# Side-chain changes in a nanobody against a *Peptoniphilus* gp18 domain protein

The target is a cyanophage baseplate Pam3 plug gp18 domain-containing protein from *Peptoniphilus*, possibly represented here by a single domain.

Target sequence: MKFINIDKNQIPYEFEIVLDNSTFQFELNYNSVGDFFTVSLKKDHVKIIDNYKVVYNVELFENLKHLGVPKVVIKPFDTTGTANKADYENMNEDVFLYVLDT

Starting nanobody: QVQLVETGGGLVQAGGSLRLSCAASGNGFQILAMGWYRQAPGKQRELVAAIIGRGTIRYADSVQGRFTISRDNAKNAVYLQMNSLTPEDTAVYFCNAIVSGYGPLVEEIEYWGQGTQVTVSS

Folding the sequences together gives this model.
């Protein structure tokens, strides 16, 4: 199973992934007040999504599919079922941003 | 690539103890989970114990309270202390690891050791 690897010590940062033969730029941010991560998305260097909240077991961009997002499922969850939230402590330790085939 | 090497198997009398060790060798990977499975003759391979993520531990019901799993993150190693052994614990014990590479998009890859024989005599 594939996942988007997060380096919590570099946040905020941007990186590039090729999905569905298209280049996407992901920018990761962290909100220390609410204890959650956000993702901003560019397609071919044009920003299309700004600071989308990463929510445990909720597909990223689910309500924004019309905006040219990658045609894959990106979802933060813990395969053991132990976690119930995506927070700073558990992100990229127990909870991973899995990229699932549709 | 990743290689898993098990040590510490052998012959022991019922009621005895053994300690299994497994080290993951190679470079360019991070460990997501490590654990032990076993396979007795004519049976399916079954989970014995695993350490996952930040340290969530799982045991098979049949070994709970008798076996203790631990790890050494600096050595990429996992250990299984087996106490109060019975003949039903006789099996080949396999080290298992789930790993990933580095980079922005990575894949979980499962690796298996070659196994170490544990034989418990009555």
């Amino acid at each position: 199973m594939k996942f988007i690897n997060i380096d919590k010590n570099q946040i905020p940062y941007e990186f590039e992934i090729v999905l569905d033969n298209s280049t996407f730029q992901f920018e990761l941010n962290y909100n220390s007040v609410g204890d959650f991560f956000t993702v901003s998305l560019k397609k071919d260097h044009v920003k299309i999504i700004d600071n989308y909240k990463v929510v445990y077991n909720v597909e990223l961009f689910e309500n924004l599919k019309h905006l040219g997002v990658p045609k894959v499922v990106i979802k933060p969850f813990d395969t053991t079922g132990t976690a119930n939230k995506a927070d700073y402590e558990n992100m990229n330790e127990d909870v991973f941003l899995y990229v699932l085939d549709t | 690539q990743v290689q898993l090497v098990e040590t510490g198997g052998g012959l022991v009398q019922a009621g005895g103890s053994l300690r299994l060790s497994c080290a993951a060798s190679g470079n360019g990977f991070q460990i997501l989970a490590m654990g032990w499975y076993r396979q007795a003759p004519g049976k399916q391979r079954e989970l014995v114990a695993a350490i996952i993520g930040r340290g969530t531990i799982r045991y098979a019901d049949s070994v709970q309270g008798r076996f203790t799993i631990s790890r050494d993150n600096a050595k990429n190693a996992v250990y299984l202390q087996m106490n109060s052994l019975t003949p039903e614990d006789t099996a080949v014990y396999f080290c298992n690891a789930i790993v990933s590479g580095y980079g922005p998009l990575v894949e979980e890859i499962e690796y298996w050791g070659q196994g170490t024989q544990v034989t418990v005599s009555s």

Numbering is sequential along each chain and follows no antibody scheme. The site includes the target's N-terminal segment, Met1 to Asn5, neighbouring strands bearing Phe15, Ile17, Phe96 and Tyr98, and a helix-and-loop surface around Thr80, Glu89, Glu93 and Asp94. Initially, the binder's CDR3 pairs with the N-terminal backbone, CDR1 rests against Phe3 and Phe96, and CDR2 faces the helix and loops.

Every structure and effect on binding described here is computed, not measured. Each step alters the running best, and its changes are carried forward only if predicted binding improves.

## Step 1: G103P+V106A

In terms of predicted binding, G103P+V106A makes the binder superior to the starting design, and both CDR3 changes are kept. Ala106 preserves the backbone hydrogen bond and packing with target Phe3 but no longer reaches Asn5, while Pro103 loses glycine's hydrogen bond to Asn5. Binder Leu105 gains contact with target Lys2, Leu19 and Val99, so the loop may settle more favourably, although neither change can be credited alone.

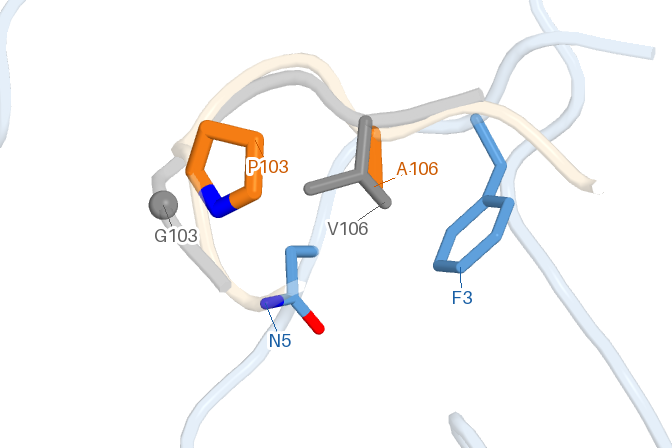
G103P+V106A beside target Phe3 and Asn5, with old side chains in gray, new ones in orange and target residues in blue. Dashes in these pictures mark polar contacts in a single prediction; the text counts only contacts that most of the models share.

## Step 2: A33S+G55N+P103G

The A33S+G55N+P103G variant is predicted to bind better and becomes the running best. Binder positions 33 (CDR1) and 55 (CDR2) have no stable target contact before or after. The restored Gly103 regains its backbone hydrogen bond to target Asn5, and binder Gly101 gains one as Tyr102 loses its own. Glycine's flexibility may suit this turn, but indirect effects of the other changes remain possible.

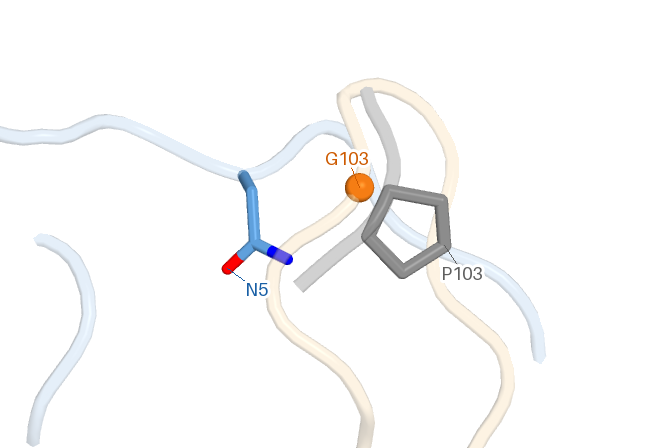
P103G beside target Asn5.

## Step 3: I52P

When I52P is introduced into the running best, modelled binding declines. Ile52 in CDR2 lies against target Thr80, whereas proline only grazes Asp94. Nearby, binder Arg54 loses its salt bridge to Asp94 and its contact with Asn90, suggesting that proline's constrained backbone displaces the loop.

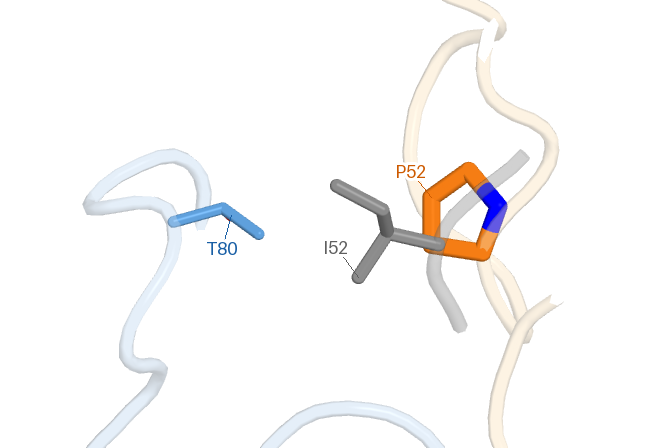
I52P beside target Thr80.

## Step 4: N55G+A106V

Assuming the binder acquires N55G+A106V, the complex is expected to be less stable. Gly55, like asparagine, has no lasting target contact. Val106 again touches target Asn5, while binder Gly101 loses its hydrogen bond to that residue and binder Thr56 leaves target Thr80. Together with step 1, this suggests that alanine fits position 106 better, though neither step isolates it.

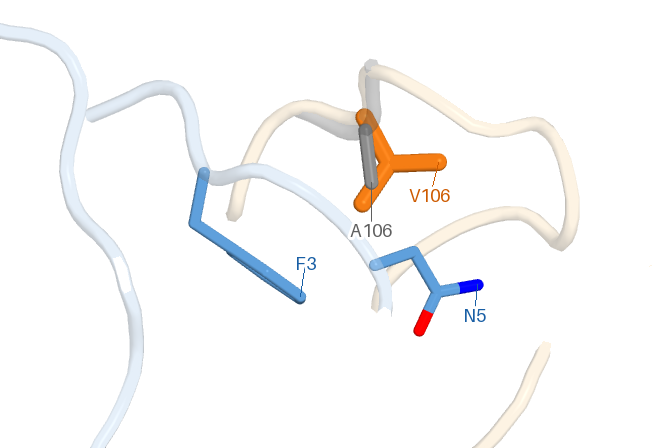
A106V beside target Phe3 and Asn5.

## Step 5: Q30Y+G101Y

For Q30Y+G101Y, the prediction is weaker binding. Tyr30 in CDR1 hydrogen-bonds to target Asn5 as glutamine does, but Tyr101 in CDR3 forfeits glycine's backbone bond to it. A bulky ring may suit this turn poorly, although the two effects cannot be separated.

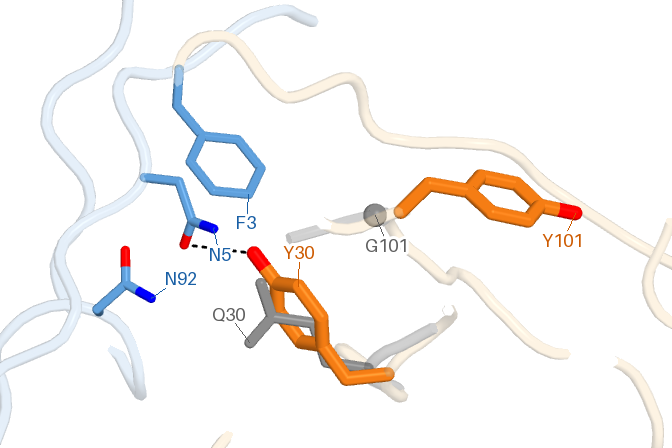
Q30Y+G101Y with target Phe3, Asn5 and Asn92.

## Step 6: Q30R

In modelled binding, Q30R makes the binder superior to the running best, and it is carried forward. Glutamine's hydrogen bond to target Asn5 gives way to one with the Asn92 backbone and a salt bridge with Glu93. Arginine's length and positive charge plausibly connect CDR1 to the target's acidic loop.

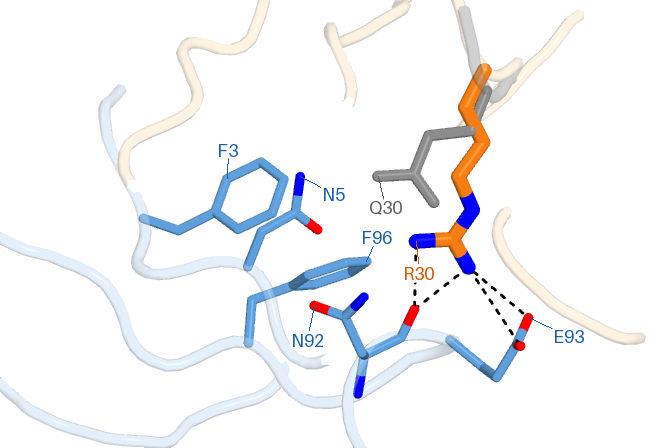
Q30R with target Phe3, Asn5, Asn92, Glu93 and Phe96.

## Step 7: G53D+R58G+Y102V

The G53D+R58G+Y102V variant is predicted to bind far worse. Asp53 hydrogen-bonds to target Thr80 but places a negative charge near target Asp78 and Asp94, where glycine carries none. Gly58 loses arginine's packing and hydrogen bond with Thr80. Repulsion and this lost support probably outweigh the backbone bond that Val102 gains to target Asn5.

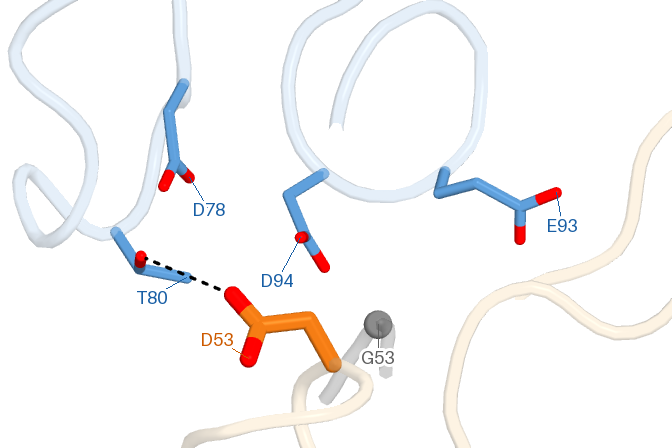
G53D with target Asp78, Thr80, Glu93 and Asp94.

## Step 8: L32F+P104V

When L32F+P104V enters the running best, computed binding declines. Phe32 meets target Phe3 and Phe96 just as leucine does, and Val104 retains proline's contacts with target Asn5 and Phe15 while adding Ile17. The cost may lie elsewhere, since binder Arg30 loses its salt bridge to Glu93.

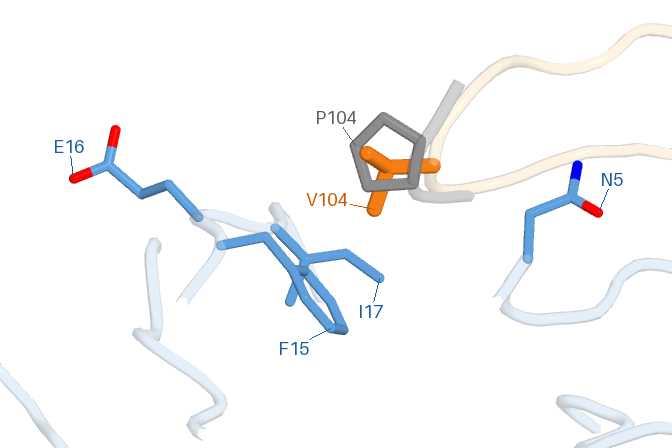
P104V with target Asn5, Phe15, Glu16 and Ile17.

## Step 9: R30L

Should the binder acquire R30L, the complex is predicted to be less stable. Leucine can replace neither the hydrogen bond to target Asn92 nor the salt bridge to Glu93, and it finds no lasting contact of its own. This supports the inference that charge and reach matter at position 30.

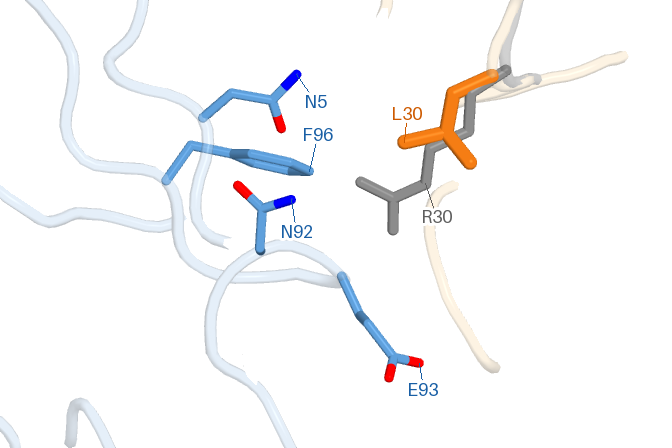
R30L with target Asn5, Asn92, Glu93 and Phe96.

## Step 10: G53N+R54Y+T56I

For G53N+R54Y+T56I, the computed verdict is worse binding. Arg54 lies across target Glu89, Asn90, Glu93 and Asp94, forming salt bridges with Glu89 and Asp94, whereas neutral tyrosine merely brushes Glu93. New packing by Asn53 against target Asp94 and by Ile56 against Thr80 apparently fails to compensate.

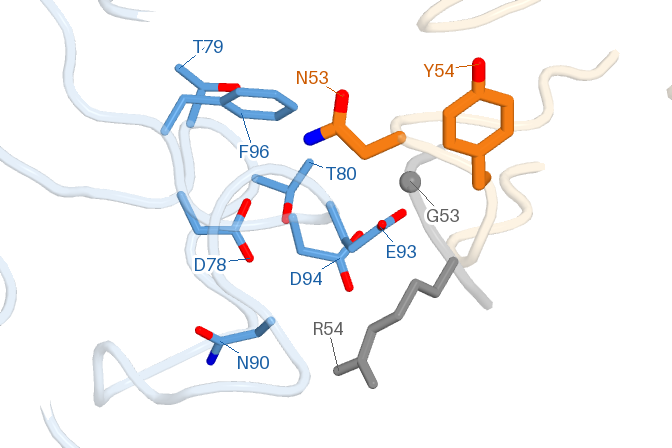
G53N+R54Y with target residues including Thr80, Asn90, Glu93 and Asp94.

## Step 11: L32F+Y102T+A106Y

In predicted binding, L32F+Y102T+A106Y makes the binder far inferior to the running best. The variant cannot be placed reliably on the target, so no new contacts explain the result. Binder Leu32 and Ala106 both lie against target Phe3, and enlarging both might crowd it, but this is conjecture.

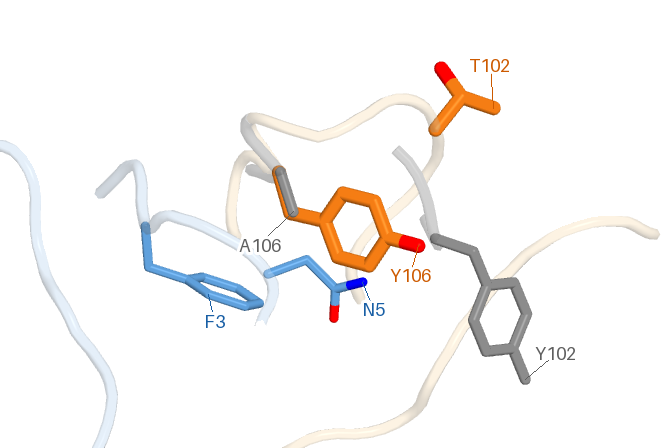
Y102T+A106Y with target Phe3 and Asn5.

## Step 12: R54P+E108W

The R54P+E108W variant is expected to bind worse. Pro54 still touches target Asp94 but loses arginine's salt bridges and backbone hydrogen bond. In CDR3, Trp108 keeps the backbone pairing with target Met1 and extends its packing from Phe3 and Tyr98 to Phe96, but lacks glutamate's hydrogen bond to Tyr98. The added aromatic contact seems insufficient to offset the polar losses.

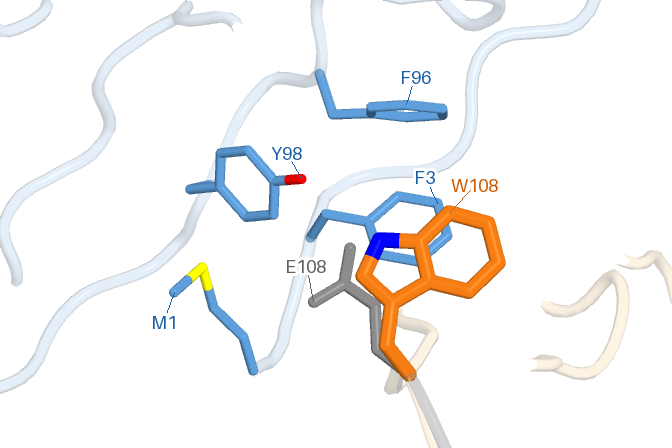
E108W with target Met1, Phe3, Phe96 and Tyr98.

## Step 13: R54Y+Y102Q+P104W

When R54Y+Y102Q+P104W is introduced, predicted binding declines sharply. Tyr54 retains only the backbone bond to target Asp94, and Gln102, like tyrosine, scarcely meets Asn5. Trp104 adds target Tyr13 and Ile17 to proline's contacts. The lost salt bridges are a likely cause, although the bulky tryptophan may carry its own cost.

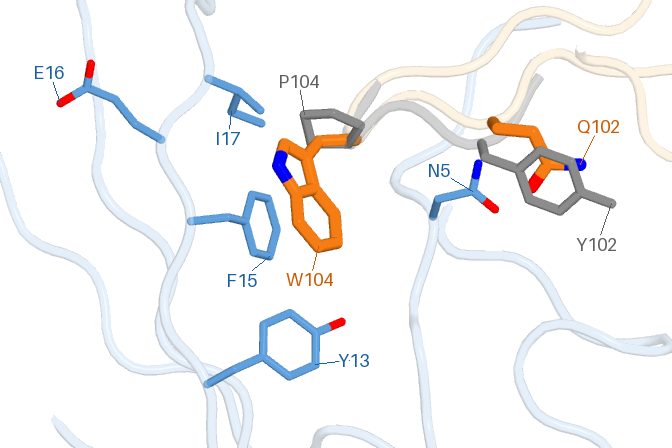
Y102Q+P104W with target Asn5, Tyr13, Phe15, Glu16 and Ile17.

## Step 14: R54N+Y102L+E108D

Assuming the binder takes on R54N+Y102L+E108D, the modelled complex is far less stable. Short, neutral Asn54 only skims the acidic patch. Asp108 keeps glutamate's charge but engages only target Met1, abandoning Phe3 and Tyr98, which suggests that length matters here. Leu102 gains a backbone bond to target Asn5, apparently too little to balance these losses.

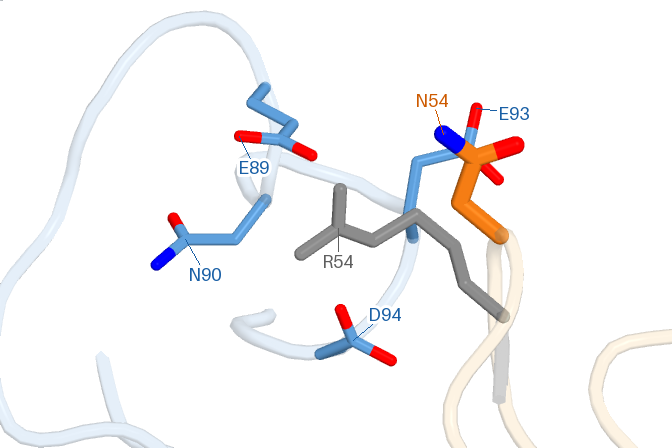
R54N with target Glu89, Asn90, Glu93 and Asp94.

## Step 15: Y102H

For Y102H, the prediction is no appreciable difference, and Tyr102 stays. Histidine forms a backbone hydrogen bond to target Asn5, which tyrosine only brushes. Neither side chain appears to contribute much, and the extra bond brings no evident benefit.

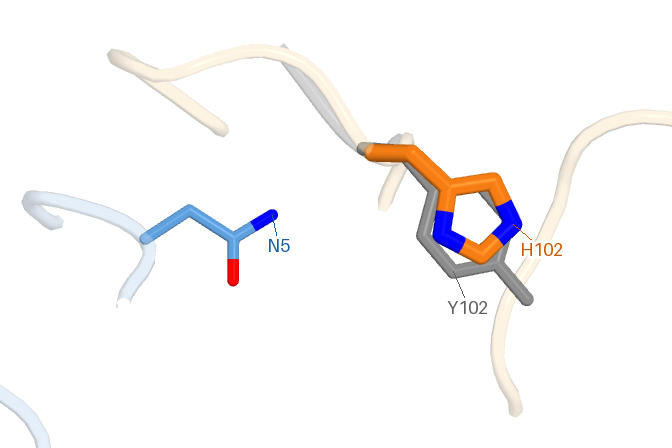
Y102H beside target Asn5.

## Step 16: G101D

In computed binding, G101D leaves the binder on par with the running best, and it is not adopted. Aspartate loses glycine's backbone bond to target Asn5, while binder Leu105 gains contact with target Lys2 and Val99, and binder Glu108 with Met1. These shifts may cancel, or the bond may matter little, in which case its loss alone would not explain steps 4 and 5.

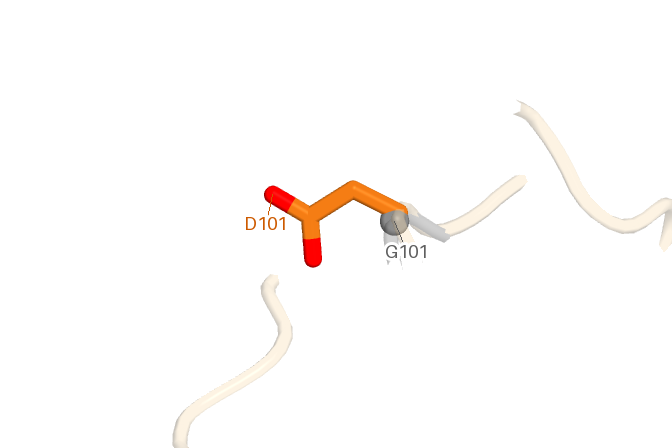
G101D, with no target residue close enough to be drawn.

## The design carrying Q30R+A33S+G55N+V106A

The best design overall is the one reached in step 6. It is predicted to bind far better than the starting nanobody, with a confidently modelled interface.

Final sequence: QVQLVETGGGLVQAGGSLRLSCAASGNGFRILSMGWYRQAPGKQRELVAAIIGRNTIRYADSVQGRFTISRDNAKNAVYLQMNSLTPEDTAVYFCNAIVSGYGPLAEEIEYWGQGTQVTVSS

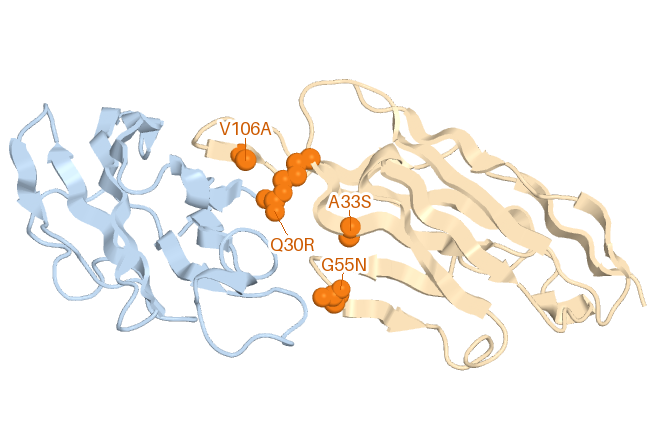
The whole final complex, with the target in pale blue, the binder in pale orange and side chains that differ from the start as orange spheres.

## What the target wants from a binder

The predictions favour long, positively charged side chains facing the acidic patch: binder Arg30 against target Glu93, and binder Arg54 against Glu89 and Asp94. Single changes support Arg30 directly. Every variant lacking Arg54 fares worse, though each also carries other changes. Beside this patch, binder Ile52 supplies aliphatic packing against target Thr80, and binder Arg58 reaches that residue's backbone.

Along the target's N-terminus, the favoured CDR3 pairs the backbones of Pro104, Ala106 and Glu108 with target Asn5, Phe3 and Met1, respectively. Small residues appear to suit binder positions 103 and 106, and glutamate at 108 has the reach to bond with target Tyr98. Leucines provide hydrophobic packing, with binder Leu32 on Phe3 and Phe96 and binder Leu105 on Ile17 and Leu19. Positions 101 and 102 tolerate aspartate and histidine, respectively, while any contribution from Ser33 or Asn55 is unresolved.

The predictions disfavour proline at binder position 52 and neutral replacements for Arg30 or Arg54. On the less direct evidence of combined changes, they also argue against an acidic residue at 53, loss of the side chain at 58, and added aromatic bulk at 32, 101, 104 or 106.